Editing a minibinder against a bacterial four helix bundle protein

The target was a four helix bundle protein from bacteria: MKINSFKDLLVWEKAHTLVLEIYKMTQSFPGNEQFGLISQIRRSSISVCANIAEGYVKSKNDFIRFLDIARGSLEETKCHLILSKDLGYCSEAHFNKLFSLSDEVGKMLYSLKHNLRY

The starting design was a minibinder of 94 residues: DDDDDDIIVKQLFKDLADMVRQRARRMEEEGDSDDEKNKAALVLFKFILKHLKAFEGKSPEAAEKLEKIKKLKDKFKSSDMDAIEALKALAEIL

The predicted pose of the binder on its target:
Amino acid sequence: MKINSFKDLLVWEKAHTLVLEIYKMTQSFPGNEQFGLISQIRRSSISVCANIAEGYVKSKNDFIRFLDIARGSLEETKCHLILSKDLGYCSEAHFNKLFSLSDEVGKMLYSLKHNLRY
Amino acid sequence: DDDDDDIIVKQLFKDLADMVRQRARRMEEEGDSDDEKNKAALVLFKFILKHLKAFEGKSPEAAEKLEKIKKLKDKFKSSDMDAIEALKALAEIL
């Protein structure tokens, strides 16, 4: 397994895009959320990417475990996106864009895990 | 604009530095083999470089740090530099 090849994973590239979009969106959030929702959604989205990348260099069974951790971080990120919309911090259109991207990452994580098992 | 992108880059650097330190600490505590630590460290370098590259043309600070991190990664790849030492240096650049 070559370390350079994790960058070629489509799921990693999509998760990376999600991180960047979350940083851009949260720039407009209220300052009182800096150490609350802003910090939490940014950290959980980074965790998705980091777990995919770290797991890629492990054994197959460990990679599957890291993909499950990444999925958990992704679900946390989706929860925070819903909160961001419900609290009025982002537009419905912005929410739909990022939630759809999150959902796509989730489908890719499932597909990758499935291919590793079967 | 450039000021907004620079603010985003600074915030991302801080979050990435915290993440790198946390993972280095975990590697020390869990007793990963040297080979496992080296592979994970190199992946973290490439992960960080990819995340910061989006801002290379938008933030002079990002461009400067990207160049320093590339040199550190090359030094780590070309020597038997300790993986934990390399990750601590990476976090200091960020």
């Amino acid at each position: 397994m070559k370390i350079n090849s994790f960058k070629d994973l489509l799921v990693w590239e999509k998760a990376h895009t999600l991180v960047l979009e979350i940083y851009k969106m949260t720039q407009s959030f209220p300052g009182n959320e800096q150490f609350g929702l802003i910090s939490q959604i940014r950290r959980s989205s980074i965790s998705v990417c980091a777990n995919i990348a770290e797991g890629y260099v492990k054994s197959k069974n460990d990679f599957i475990r890291f993909l499950d951790i990444a999925r958990g971080s992704l679900e946390e990120t989706k929860c925070h996106l819903i909160l961001s919309k419900d609290l009025g911090y982002c537009s419905e259109a912005h929410f739909n864009k990022l939630f759809s991207l999150s959902d796509e990452v989730g489908k890719m994580l499932y597909s990758l895990k499935h291919n590793l098992r079967y | 604009d450039d000021d907004d992108d620079d603010i985003i880059v600074k915030q991302l650097f801080k979050d990435l530095a915290d993440m790198v330190r946390q993972r280095a600490r975990r590697m020390e505590e869990e007793g990963d083999s040297d080979d496992e630590k080296n592979k994970a460290a190199l992946v973290l370098f490439k992960f960080i470089l990819k995340h910061l590259k989006a801002f290379e043309g938008k933030s002079p600070e990002a461009a400067e740090k990207l160049e320093k991190i590339k040199k550190l990664k090359d030094k780590f790849k070309s020597s038997d530099m300790d993986a934990i030492e390399a990750l601590k240096a990476l976090a200091e650049i960020l």

Every structure and outcome below was predicted by computer, and none has been tested in the laboratory.

The first round made four swaps in the binder: I to M at position 7, L to Y at 12, R to M at 23 and F to L at 55. On the target, I7 had grazed Q27, L12 and F55 had rested against Y23 and L20 respectively, and R23 had touched A50 and formed a salt bridge with E54. The set was predicted to be damaging, and the starting design remained the running best. The variant could not be placed reliably on the target. Losing the salt bridge may have mattered, but no single swap could be blamed.

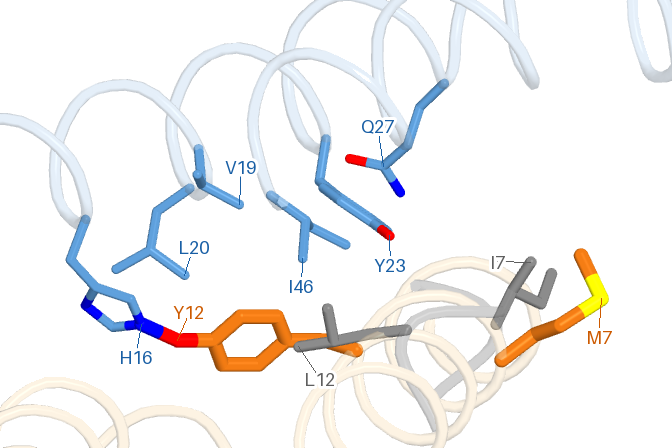
L to Y at position 12 and I to M at 7 near target Y23, Q27 and I46, with old side chains gray, new ones orange and target residues blue. Throughout, dashed lines are the polar contacts of just the one model drawn; a bond that most other predictions lack is treated as absent in the text.

Round two combined I to Q at position 8, R to F at 23, L to I at 42 and K to R at 50. Besides the contacts of R23, these positions had covered target Y23, K24 and Q27 (from I8), I3 (from L42), and W12 and H16 (from K50). This too was predicted to be damaging and was dropped. With no dependable model of the complex, the cause stayed open, though a nonpolar contact at 8 and the charge at 23 were plausible losses.

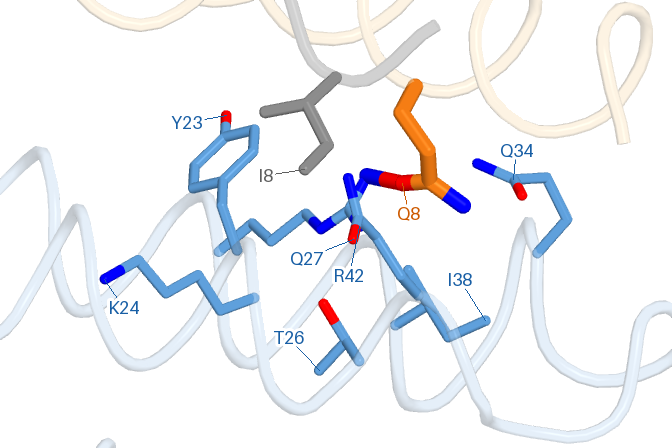
I to Q at position 8, with target Y23, K24 and Q27.

Round three changed only L to V at position 12, where leucine had leaned on target Y23. The prediction was that the swap was damaging, and leucine stayed. The binder's placement became uncertain. Valine is shorter and less comfortable in a helix, so it may have failed to reach the tyrosine ring or to support the binder's first helix.

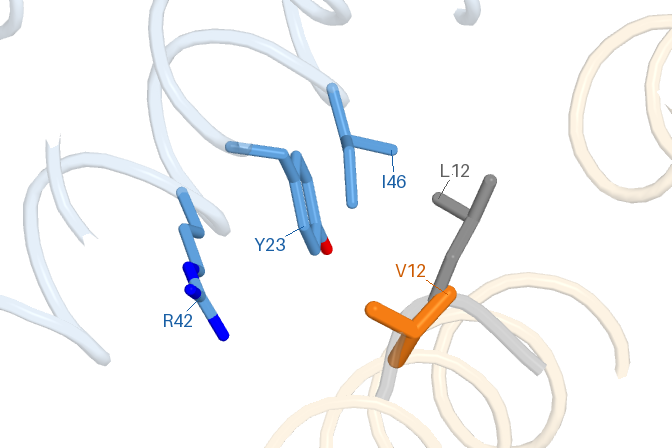
L to V at position 12, with target Y23, R42 and I46.

In round four, L to I at position 42 was tried alone, replacing a residue that had touched target I3. It was predicted to be tolerated, leaving the running best unchanged. Isoleucine made no consistent contact with the target, which suggested that the contact with I3 was dispensable.

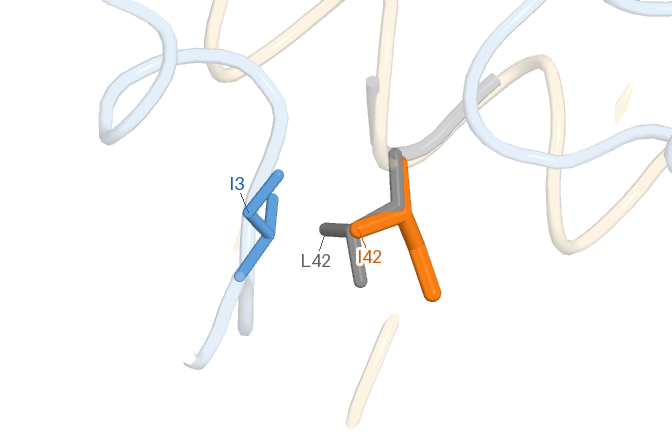
L to I at position 42, with target I3.

Round five swapped K to M at position 39, where lysine had only brushed target I3. The swap was predicted to be tolerated and was not kept. Methionine settled against target V57. Elsewhere, binder M19 reached target I46 and binder F47 lost target A50, while binder D32 paired with target K58 but also approached the like-charged E54. These gains and losses may have cancelled out.

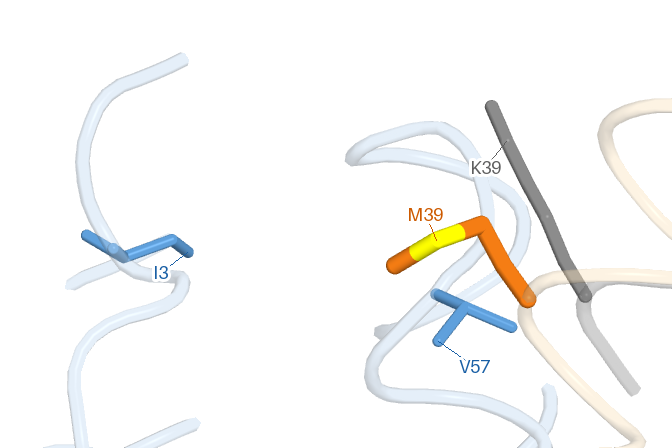
K to M at position 39, with target I3 and V57.

Round six tried Q to M at position 11, where glutamine had hydrogen-bonded to target R42. Methionine was predicted to be damaging, so glutamine remained. No trustworthy arrangement of the complex emerged. Methionine is similar in length but lacks a side-chain oxygen, and the arginine probably needed a polar partner.

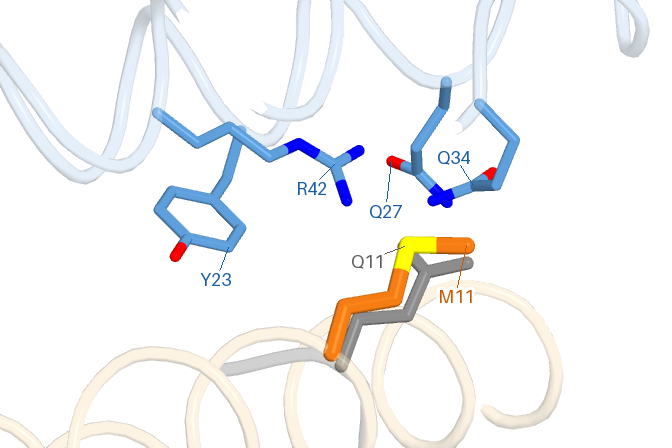
Q to M at position 11, with target Y23, Q27 and R42.

Round seven took F to L at position 55 by itself, at a residue that had lain against target L20. The change was predicted to be tolerated, and the running best kept its phenylalanine. Leucine touched both L20 and H16 of the target, and binder H51 gained contact with target W12. An aromatic ring was apparently unnecessary here.

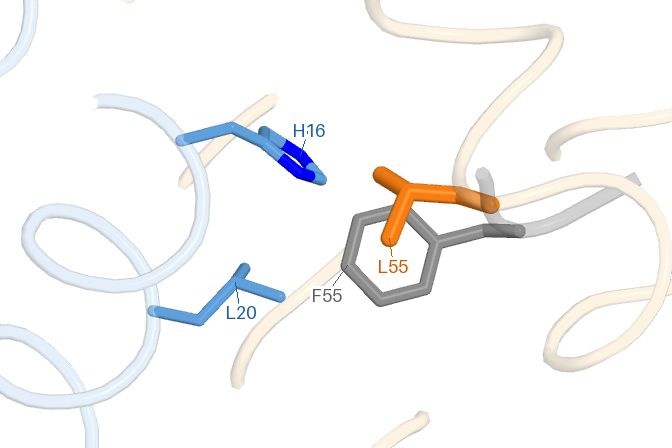
F to L at position 55 with target H16 and L20, showing the old binder overlaid on the new pose.

Round eight swapped H to F at position 51 in the binder's second helix, where histidine had sat against target H16 and C49. This was predicted to be strongly advantageous and became the running best. Phenylalanine kept H16 and extended to target V19 and L20, while binder M19 met target I46. In this design, a wholly nonpolar ring probably covered the greasy patch more effectively than histidine had.

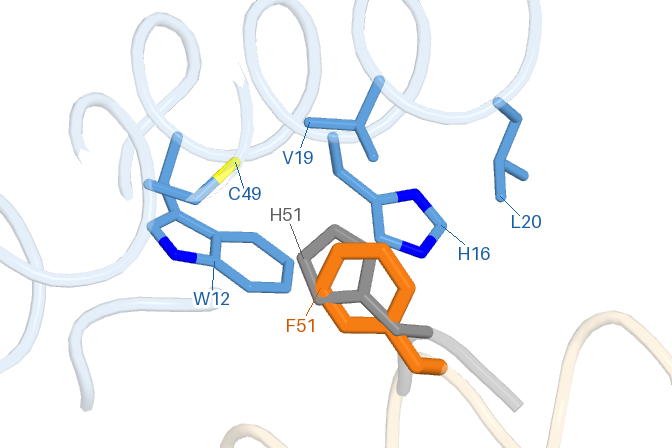
H to F at position 51, with target W12, H16, V19, L20 and C49.

Round nine changed K to Q at position 46, where lysine lay against target F6. The swap was predicted to be damaging and was discarded. Glutamine had no lasting contact with the target. Lysine's long hydrocarbon stem may have held the aromatic ring more readily in this setting.

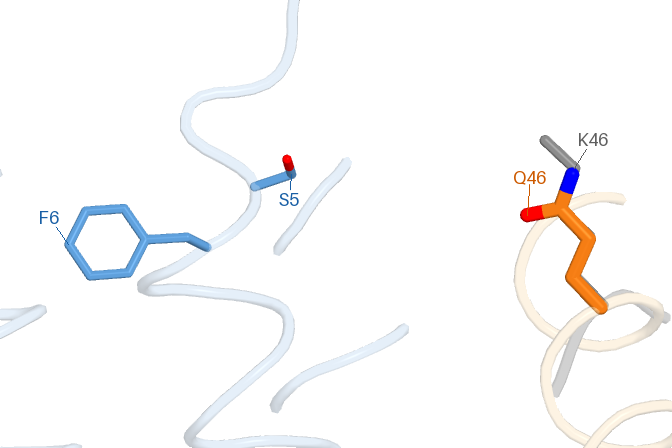
K to Q at position 46, with target S5 and F6.

In round ten, the swap was V to A at position 43, where valine had nestled among target F6, A53 and V57. Alanine was predicted to be damaging, and valine stayed. Only the V57 contact survived. Binder A40 gained target E54, but the backbone of binder D4 lost a hydrogen bond to target Q27. A lone methyl group was probably too small to fill this nonpolar site.

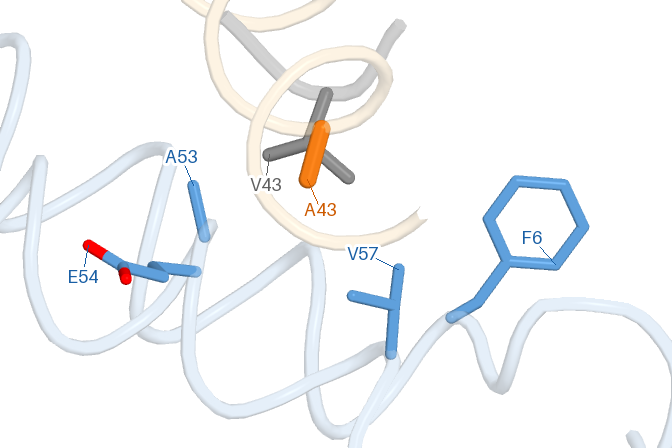
V to A at position 43, with target F6, A53, E54 and V57.

Round eleven swapped F to M at position 47, whose ring had touched target F6, W12, C49 and A50. The prediction was strongly advantageous, and M47 joined F51 in the running best. Methionine touched the same residues. Binder K39 reached target V57, while binder D32 and E36 drew near the like-charged target E54 and D62, respectively. These contacts did not clearly explain the gain, though a flexible side chain may have fitted the pocket better than a rigid ring.

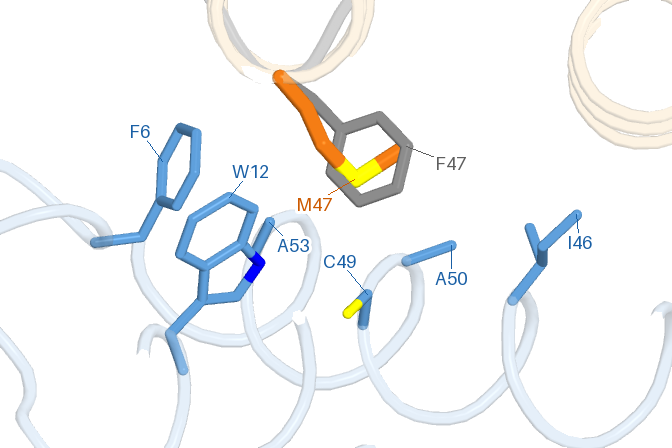
F to M at position 47, with target F6, W12, C49 and A50.

Round twelve tried F to L at position 51, where phenylalanine now spanned target H16, V19, L20 and C49. Leucine was predicted to be damaging and was not adopted. It retained only H16. Being nonpolar was evidently insufficient, and the breadth of a flat ring probably mattered.

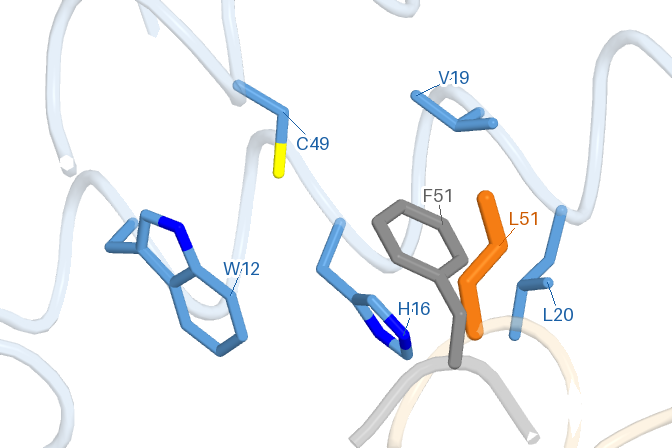
F to L at position 51, with target H16, V19, L20 and C49.

Round thirteen combined I to T at position 8, D to Y at 15, R to A at 23 and D to T at 32. On the target, I8 had touched Y23, K24 and Q27, D15 had hydrogen-bonded to Y23, and D32 had sat near E54. R23 had lain along A50, hydrogen-bonded to N51 and paired with E54. The combination was predicted to be severely damaging and was dropped. The complex could not be modelled reliably. Removing several interactions along the first helix probably outweighed any relief of charge repulsion at 32.

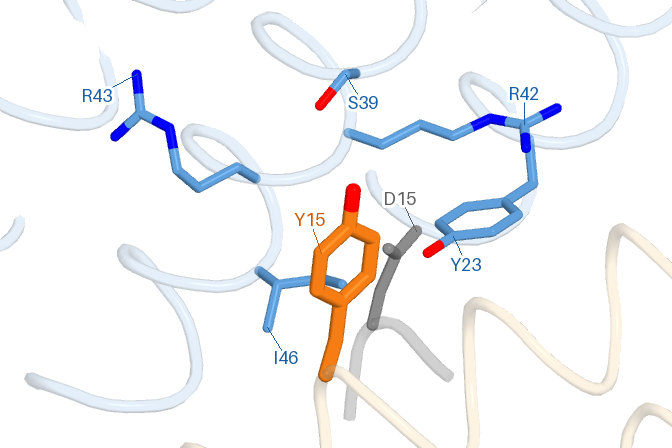
D to Y at position 15, with target Y23, R42, R43 and I46.

Round fourteen brought Q to D at position 11, F to A at 13, A to V at 40 and K to Q at 46. Q11 had hydrogen-bonded to target R42, A40 had touched target E54 and K46 target F6, while F13 had no regular target partner. Together they were predicted to be advantageous, and all four entered the running best.

D11 formed a salt bridge with target R42 and touched Y23. A13 still had no partner, and V40 and Q46 kept their predecessors' contacts. Binder K50 gained target K7, and binder D32 moved away from E54. The salt bridge was a plausible contributor, but it was never isolated. Q46 now held F6, unlike in round nine, so its behavior seemed to depend on the surrounding sequence.

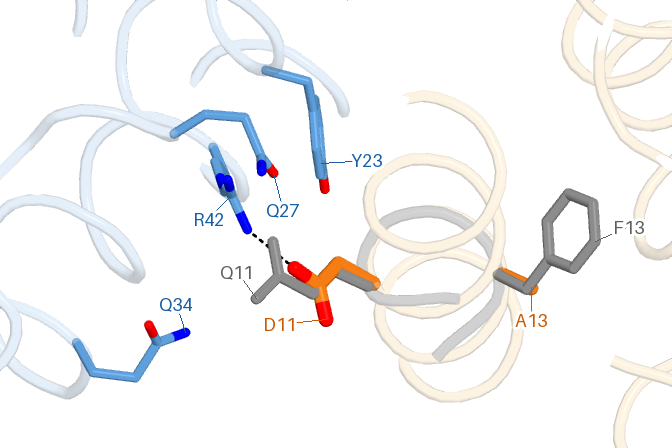
Q to D at position 11 and F to A at 13, with target Y23, Q27 and R42.

Round fifteen swapped V to A at position 40, where valine touched target E54. The reversal was predicted to be tolerated, and the running best kept V40. Alanine made the same contact, suggesting that valine had contributed little to the previous gain.

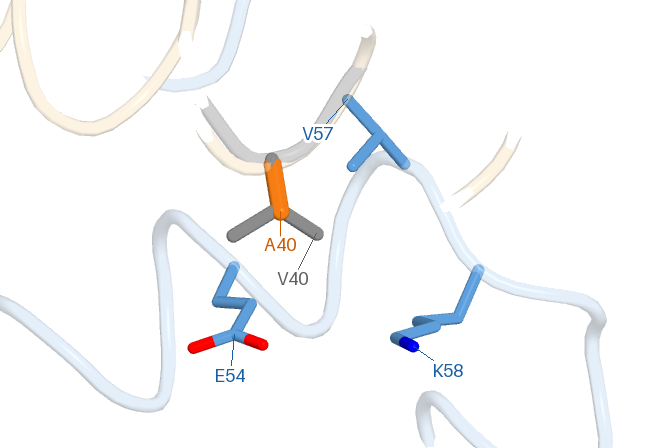
V to A at position 40, with target E54, V57 and K58.

Round sixteen made L to A at position 12, V to A at 40, Q to G at 46 and F to V at 55. The old residues had touched target Y23, E54, F6 and L20, respectively. The set was predicted to be severely damaging and was discarded. Both alanines kept their partners, but G46 and V55 only skimmed theirs, and binder F51 lost target C49. Binder R23 gained contact with target N51 and binder E30 paired with target R65, while D32 again neared E54. Since A40 alone had been tolerated, thinner packing at the other positions, or glycine loosening the helix, was the likelier cause.

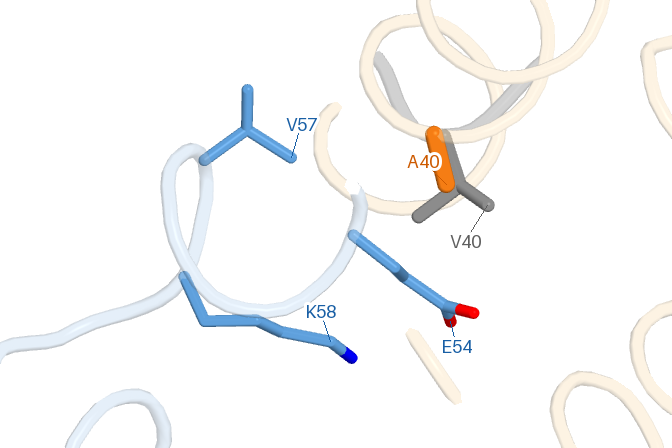
V to A at position 40, one of this round's swaps, with target E54, V57 and K58.

Round seventeen tried F to H at position 51, where the ring covered target H16, V19, L20 and C49. Histidine was predicted to be tolerated, and F51 stayed in the running best. H51 touched target W12, H16 and C49 and hydrogen-bonded to H16, while binder L12 gained target I46. These contacts may have offset the loss of V19 and L20. Phenylalanine's large advantage in round eight thus appeared to depend on the rest of the design.

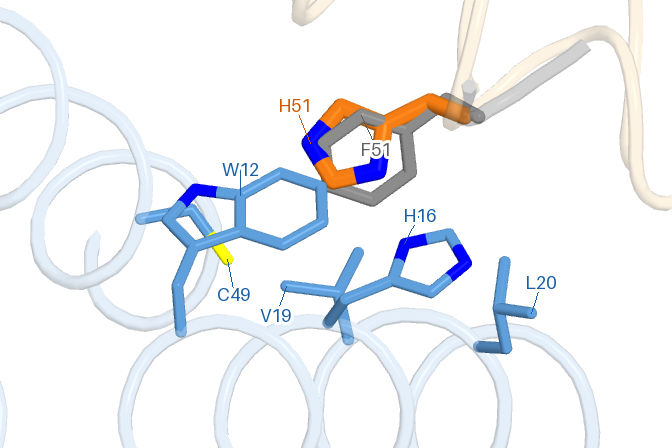
F to H at position 51, with target W12, H16, V19, L20 and C49.

Round eighteen combined L to F at position 12, L to M at 16, R to Y at 23 and R to G at 26. The leucines had touched target Y23 and I46, respectively. Both arginines had formed salt bridges with target E54, with R23 also meeting A50 and N51, and R26 lying near the like-charged K58. The outcome was predicted to be damaging, and the running best stood.

F12 and M16 kept their partners, the new tyrosine hydrogen-bonded to target E54, and G26 lost touch with the target. Binder Q46, F51 and A54 gained target K7, Y23 and L20, respectively, while binder M19, K50 and F51 lost A50, K7 and H16. Giving up both salt bridges was a likely cost, though the swaps were not separated.

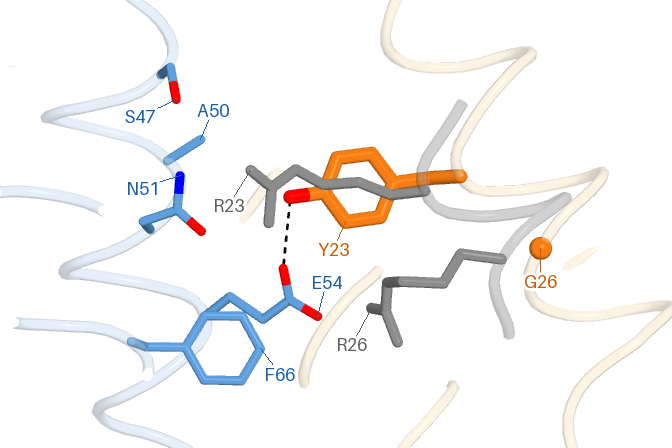
R to Y at position 23 and R to G at 26, with target A50, N51 and E54.

The best design overall came from round fourteen and carried D11, A13, V40, Q46, M47 and F51. It was predicted to be far better than the start, with a confidently modelled interface.

Its sequence was: DDDDDDIIVKDLAKDLADMVRQRARRMEEEGDSDDEKNKVALVLFQMILKFLKAFEGKSPEAAEKLEKIKKLKDKFKSSDMDAIEALKALAEIL

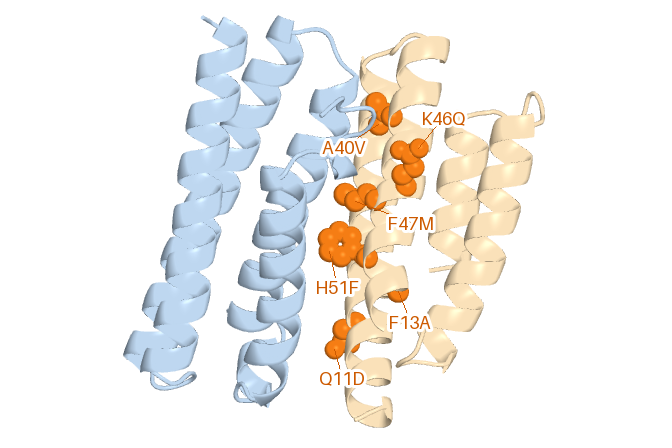
The whole final complex, with the target pale blue, the binder pale orange and side chains that differ from the start as orange spheres.

Taken together, the predictions favored a well-filled nonpolar center on the binder's second helix. That meant valine rather than alanine at 43, against target F6, A53 and V57, and methionine rather than phenylalanine at 47, against target F6, W12, C49 and A50. Position 51 favored a ring beside target H16, with phenylalanine also covering V19 and L20 and histidine comparable in the later design. Positions 39, 40, 42 and 55 accepted the single swaps tried there.

On the first helix, the predictions favored leucine at 12 against target Y23 and an oxygen-bearing side chain at 11 facing target R42. The best model also had binder I8 beside target Y23, binder D15 and D18 paired with target R43, and binder R23 and R26 paired with target E54, although none of these was tested alone. The changes to avoid were shrinking 12 or 43, putting methionine at 11 or leucine at 51, and introducing glutamine at 46 by itself. Every set that removed R23 also fared worse, making that arginine a sensible one to keep.